# Shaping a minibinder for a hemerythrin-like protein

The target is a hemerythrin-like metal-binding protein from Betaproteobacteria.

Target sequence: MPITRWNTDLSVGVEKLDTDHQQLIATMNTVFDALLQGNSASTARKALLTLQEYVNDHFLREEKWMLKNAYVELDRHKQEHDALRQHVARLLELPQHSDDQLAVEMLVVLRDWLLGHIARSDRAAAH

Starting binder: MSIEELKKILNSGINRVLIAVYIREGRKIYKREGEAAARRYVLRKADEKLEEQKNSPYYRREDFEEFRRDVDKAIARDLRQ

Every structure and outcome here is a computed prediction, and none has been measured in the laboratory.

## The binder's N-terminus and first helix

Q: What happens to binding when the starting binder carries the swaps M1R and R16F?

A: Binding probably deteriorates, so the starting design remains the incumbent, the best so far. Binder Met1 rests against target Asn7 and forms a backbone hydrogen bond to Asp9, whereas Arg1 finds no steady partner. Phe16 meets target Leu36 just as Arg16 does, which suggests the cost lies at the N-terminus.

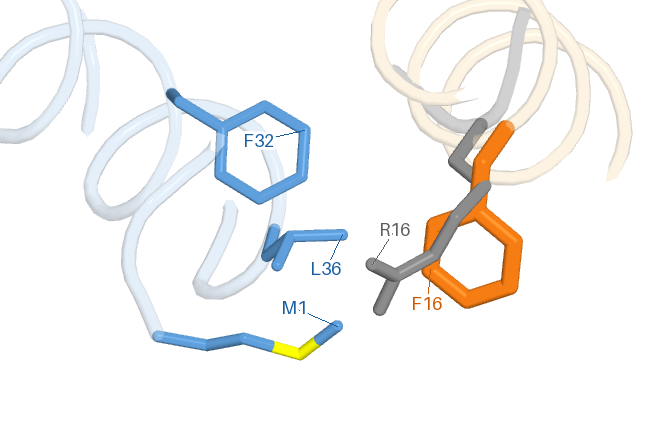
R16F beside target Met1, Phe32 and Leu36, with the old side chain gray, the new one orange and the target's residues blue. Only one of the repeated predictions is pictured each time, with dashes for its possible hydrogen bonds; only those that persist from model to model count as bonds in the text.

Q: What do V17F, A20Y and R24W do to affinity?

A: They sharply lower predicted affinity. In the incumbent, Val17 nestles against target Phe32, Leu35 and Leu36, while Arg24 forms a salt bridge with target Asp100 and hydrogen-bonds to the Leu35 backbone. The candidate cannot be placed reliably on the target, perhaps because three aromatic rings overcrowd this helix face.

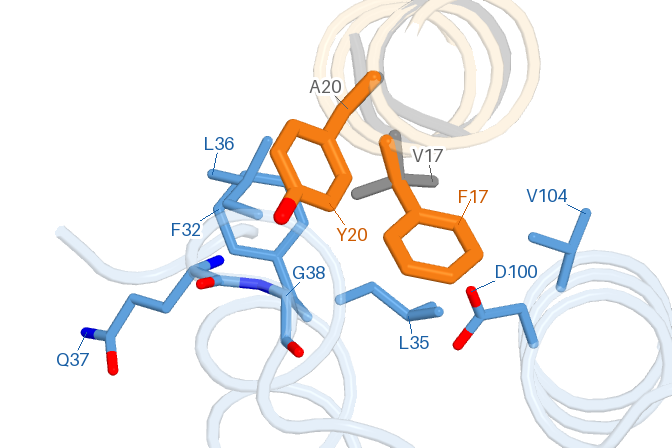
V17F and A20Y, laid onto the incumbent's pose, near target Phe32, Leu35 and Leu36.

Q: Is the candidate with L6E, I9L and R16M a stronger or weaker binder than the incumbent?

A: Weaker, by prediction. Binder Leu6 lies against target Leu114 and Leu115, and Glu6 trades that for a hydrogen bond to target Thr4. Leu9 also gives up Ile9's contact with Thr4. The polar bond plausibly fails to repay the lost hydrophobic packing.

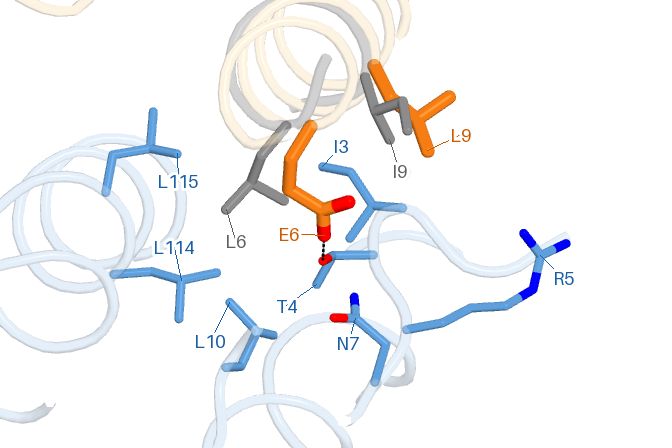
L6E and I9L among target Ile3, Thr4, Leu114 and Leu115.

## Along the target helix from Asp100 to Ala119

Q: True or false: would M1Y, K7E and Y58R favor binding relative to the incumbent?

A: False; they are predicted to disfavor it. Tyr58, in a binder loop, covers target Asp112, Leu115 and Gly116. Arg58 instead brings positive charge near target Arg111 and Arg120, a likely source of repulsion. Binder Tyr1 keeps the backbone bond to target Asp9, and Glu7 still reaches target Leu115.

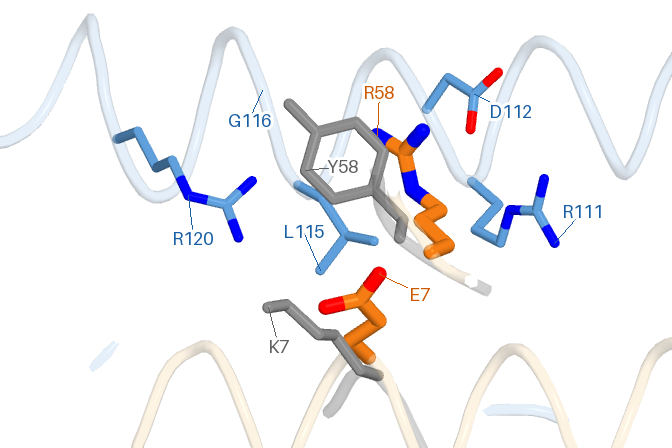
Y58R and K7E near target Arg111, Asp112, Leu115 and Arg120.

Q: How does binding respond to M1S, R16K and L18K?

A: It probably stays level, and the incumbent is kept. Binder Ser1 loses hold of the target, but neighboring Ser2 gains a hydrogen bond to target Asp9, which may compensate. Lys18 preserves Leu18's contact with target Val104, presumably through its hydrocarbon stem, while Lys16 only grazes target Leu36.

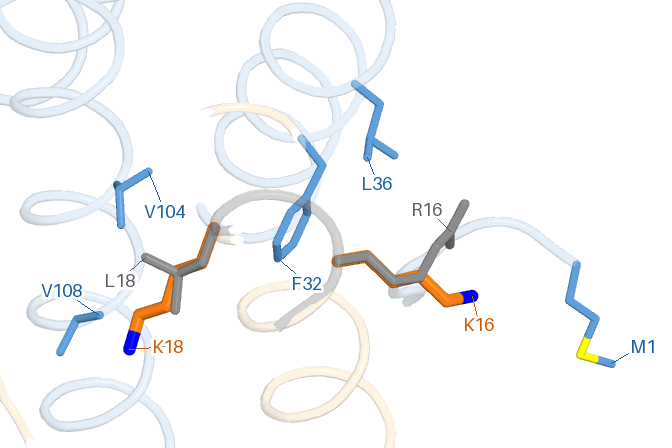
L18K and R16K with target Phe32, Leu36, Val104 and Val108.

Q: What effect do K7R and A20I have on affinity?

A: They raise predicted affinity, and this candidate becomes the incumbent. Binder Arg7 leans on target Leu115 as Lys7 does, and Ile20, like Ala20, only brushes target Leu35 and Leu36. The contacts do not explain the gain.

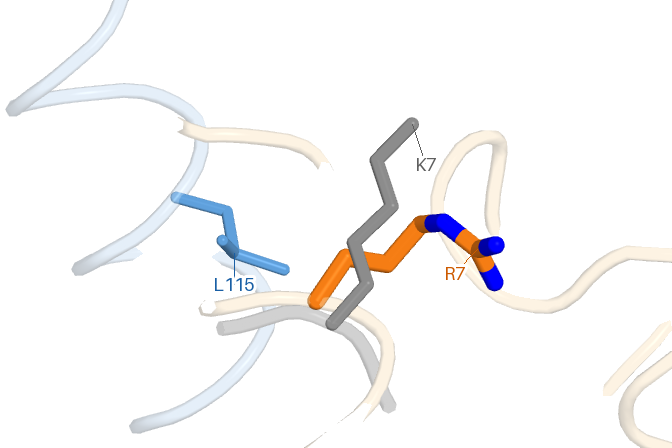
K7R next to target Leu115.

Q: Do I3M, I9E and F67L make a stronger or weaker binder?

A: Stronger, as modelled, and all three swaps are carried forward. Binder Ile3 reaches only target Ala119, whereas the longer, flexible Met3 spans Leu115, Ile118 and Ala119. Glu9 replaces a faint contact with a hydrogen bond to target Thr4. Either could help; binder position 67 has no steady target contact before or after.

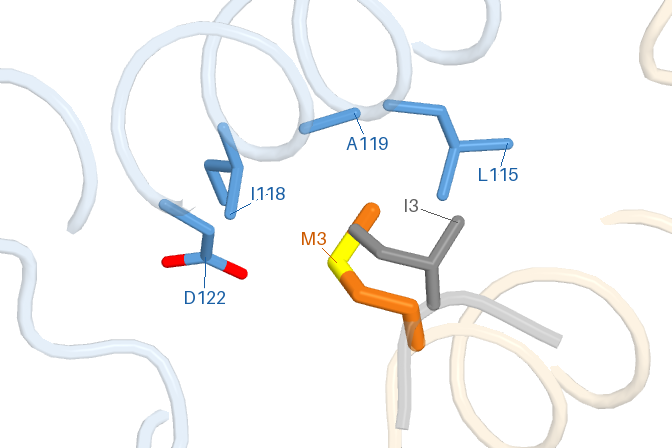
I3M beside target Leu115, Ile118 and Ala119.

## The middle of the binder's first helix

Q: True or false: would R7V and L10Y strengthen binding?

A: False; they are expected to weaken it greatly. Binder Leu10 sits among target Ile3, Thr4, Met28, Arg111 and Leu115. Tyr10 hydrogen-bonds to the backbone of target Leu107 but leaves Leu115, and binder Met1 loses its contacts with target Asn7 and Asp9. Since Val7 still touches target Leu115, the bulky ring is the likelier cause.

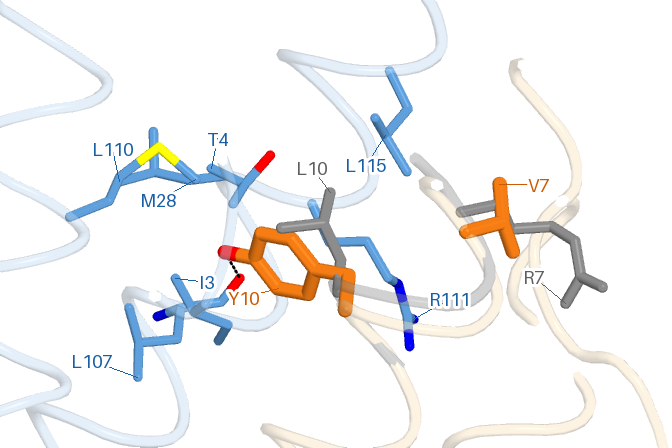
L10Y and R7V among target Met28, Leu107, Arg111 and Leu115.

Q: What happens when the binder carries E9M, I14M and V17W?

A: Binding probably deteriorates badly. Met9 loses Glu9's hydrogen bond to target Thr4, and Met14 loses Ile14's contact with target Leu107. Trp17 abandons target Phe32 and Leu36 for Ala103, Val104 and Leu107, as though too large for the space valine occupies.

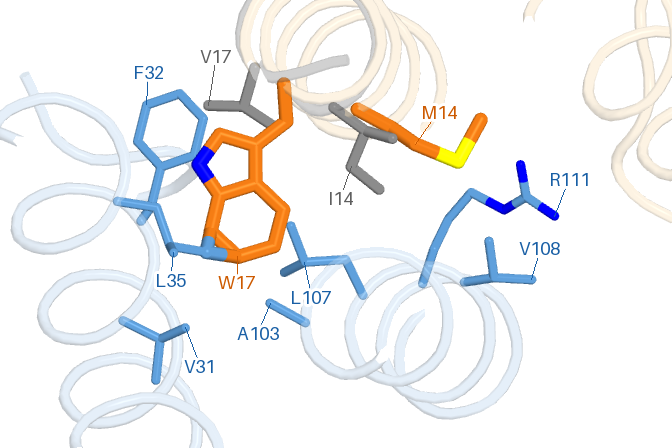
V17W and I14M near target Phe32, Leu35, Leu107 and Val108.

Q: What do V17A, Y22I and L50I do to affinity?

A: They raise computed affinity, and all three join the incumbent. Ala17 still touches target Phe32 and Leu35, while binder Ile20 and Val21 now settle against Leu35 and Gln53 reaches target Val108. The smaller side chain may let the helix seat more closely, although binder Lys49 loses its salt bridge to target Glu105. Binder positions 22 and 50 make no steady target contact but could act indirectly.

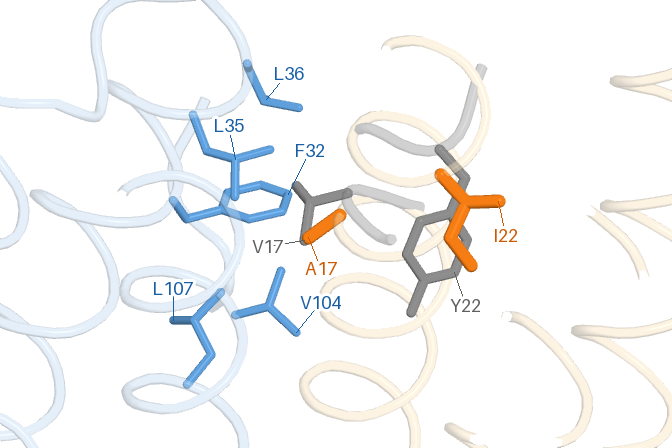
V17A and Y22I with target Phe32, Leu35 and Leu36.

Q: Is the candidate with L6F, L10V and I14S stronger or weaker than the incumbent?

A: Far weaker, by prediction. The shorter Val10 no longer reaches target Ile3, Met28 or Leu115. Ser14 hydrogen-bonds to target Arg111 but surrenders Leu107 and Val108. Phe6 adds target Leu114, apparently too little to offset a hollowed-out hydrophobic center.

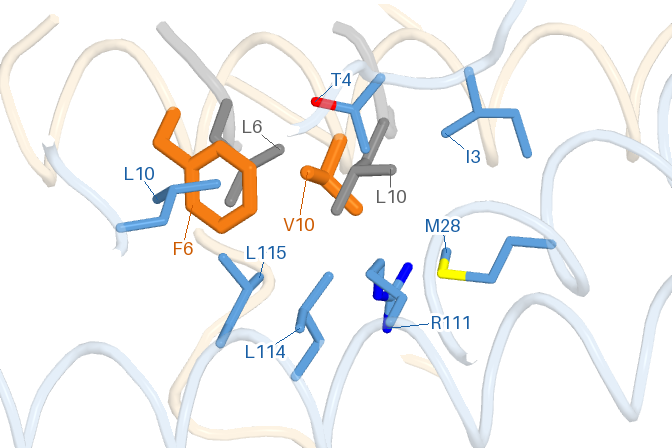
L10V and L6F among target Ile3, Met28, Leu114 and Leu115.

## Around the target's N-terminal loop and Arg111

Q: True or false: would L6M, E9D and G13R favor binding?

A: False; they are predicted to disfavor it strongly. Binder Asp9, one carbon shorter than glutamate, loses the bond to target Thr4, and Met6 exchanges Thr4 for target Leu114. Arg13 reaches target Met1, Pro2, Ile3 and Phe32, where glycine makes scant contact. Binder Leu10 also leaves Thr4, so the added bulk may disturb the fit against this loop.

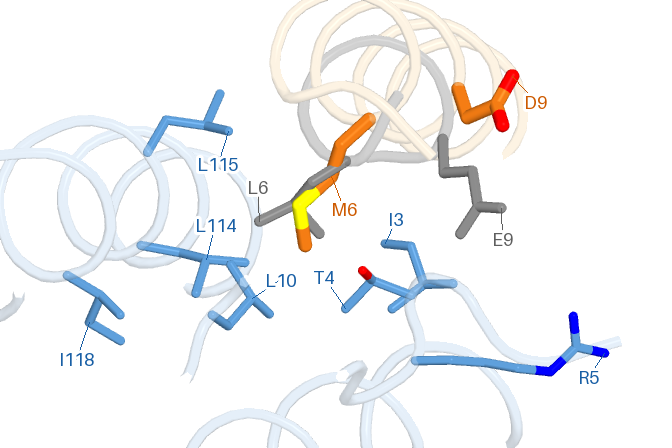
L6M and E9D near target Thr4, Leu10, Leu114 and Leu115.

Q: How does binding change with M3E, I14L and Q53Y?

A: It probably falls steeply. Binder Glu3 keeps target Ala119 but loses Leu115 and Ile118, and Tyr53 lacks glutamine's hydrogen bond to target Arg111. Leu14 retains target Val108 without Leu107 or Arg111. Leucine and isoleucine are the same size, so branching may matter here.

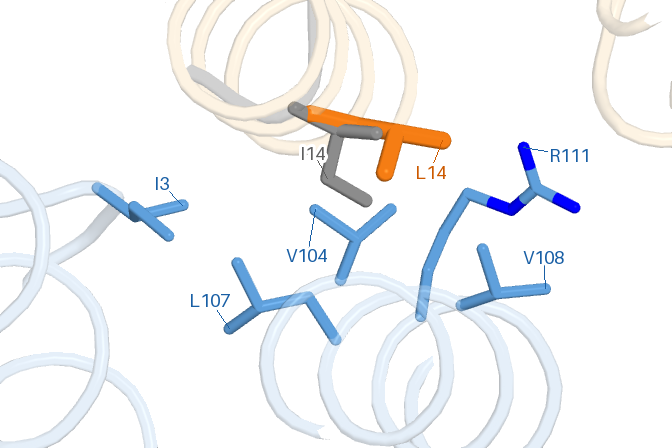
I14L beside target Leu107, Val108 and Arg111.

Q: Where does affinity go with M1W, M3F and L10F?

A: Far down, in the prediction. Binder Trp1 loses the backbone bonds to target Asn7 and Asp9, and Phe3 misses target Ile118. Phe10 keeps leucine's partners and adds target Leu114, yet binder Leu6, Arg16 and Ile20 each lose a contact. The larger rings may shift the whole helix.

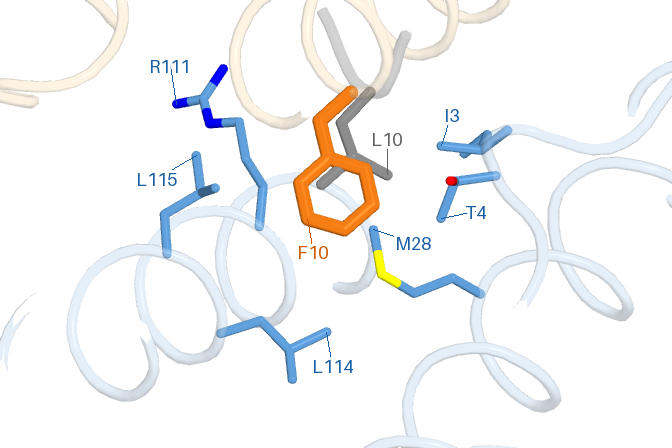
L10F among target Ile3, Met28, Leu114 and Leu115.

Q: Do L6W, R16M and Q53A give a stronger or weaker binder?

A: A weaker one is expected. Binder Trp6 adds a hydrogen bond to target Thr4 and contact with Ile118. However, Ala53 forfeits glutamine's hold on target Val108 and Arg111, and Met16 only skims target Leu36. These losses may outweigh anything the tryptophan offers.

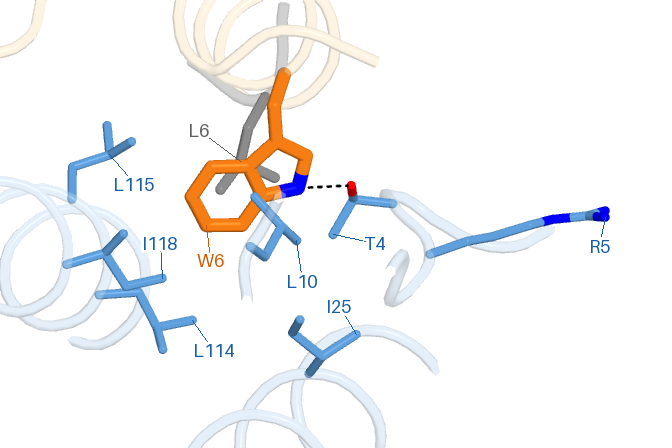
L6W near target Thr4, Leu10, Leu115 and Ile118.

Q: True or false: would L10N and A17V improve on the incumbent?

A: False; modelled binding declines. Binder Asn10 hydrogen-bonds to target Thr4 but loses Ile3, Met28 and Leu115, greasy partners that suit an amide poorly. Val17 regains target Leu36. Because both positions change, the candidate does not reveal what restoring valine would do alone.

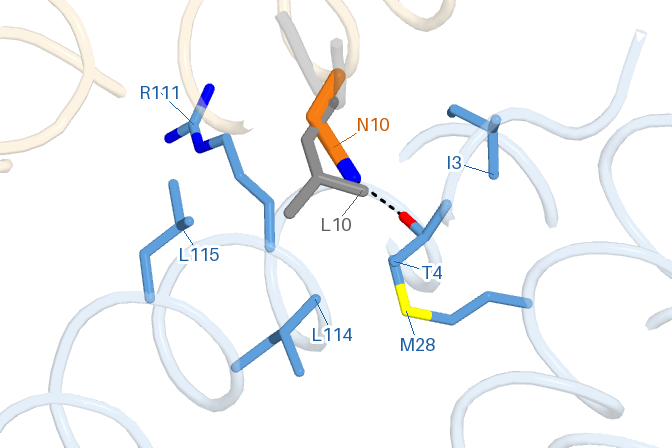
L10N among target Ile3, Thr4, Met28 and Leu115.

Q: What do M3L, I14V and A17G do to affinity?

A: They lower predicted affinity. Binder Leu3 loses target Leu115 and Ile118, while Val14 keeps isoleucine's partners with less bulk. Gly17 makes only glancing contact with target Phe32 and Leu35. Glycine also tends to destabilize helices, so trimming beyond alanine may go too far.

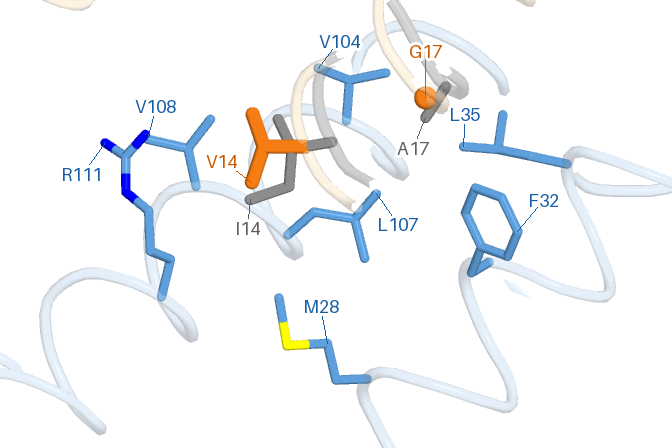
I14V and A17G with target Phe32, Leu35, Leu107 and Val108.

## The whole interface

The best design carries I3M, K7R, I9E, V17A, A20I, Y22I, L50I and F67L. It is predicted to bind far better than the starting binder, with a confidently modelled interface.

Final binder: MSMEELRKELNSGINRALIIVIIREGRKIYKREGEAAARRYVLRKADEKIEEQKNSPYYRREDFEELRRDVDKAIARDLRQ

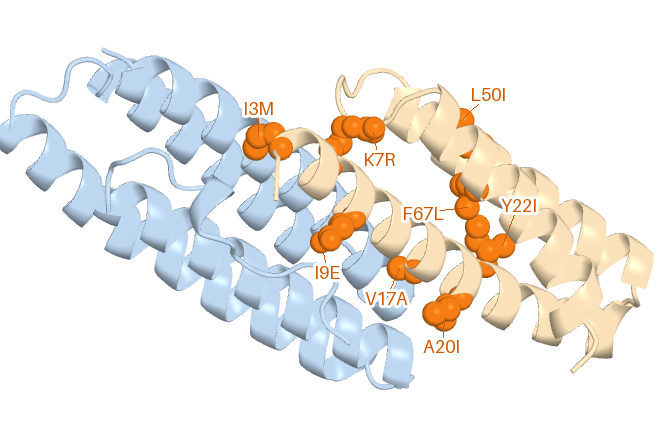
The final complex, with the target pale blue, the binder pale orange and side chains that differ from the start as orange spheres.

Every candidate combines swaps, so preferences at single positions are inferences. The predictions favor a helix whose hydrophobic face is built from moderate aliphatic side chains. Binder Leu10 fits among target Ile3, Met28 and Leu115, Ile14 lies on target Leu107 and Val108, and Leu6 meets target Thr4, Leu10 and Leu115. Every candidate that alters one of these three fares worse. On either side, the predictions favor a flexible Met3 reaching target Ile118 and a small Ala17 facing target Phe32 and Leu35.

Around this center, the favored design has well-placed polar partners: binder Glu9 for target Thr4, binder Asn11 and Gln53 for target Arg111, binder Arg24 for target Asp100, and backbone bonds between binder Met1 and target Asn7 and Asp9. Binder Tyr58 covers target Asp112, Leu115 and Gly116.

The predictions argue against aromatic rings at binder positions 10 and 17, shorter or polar replacements at 10 and 14, negative charge at 3 and 6, and positive charge at 58. They favor keeping the whole helix seated over gaining a new contact at one spot.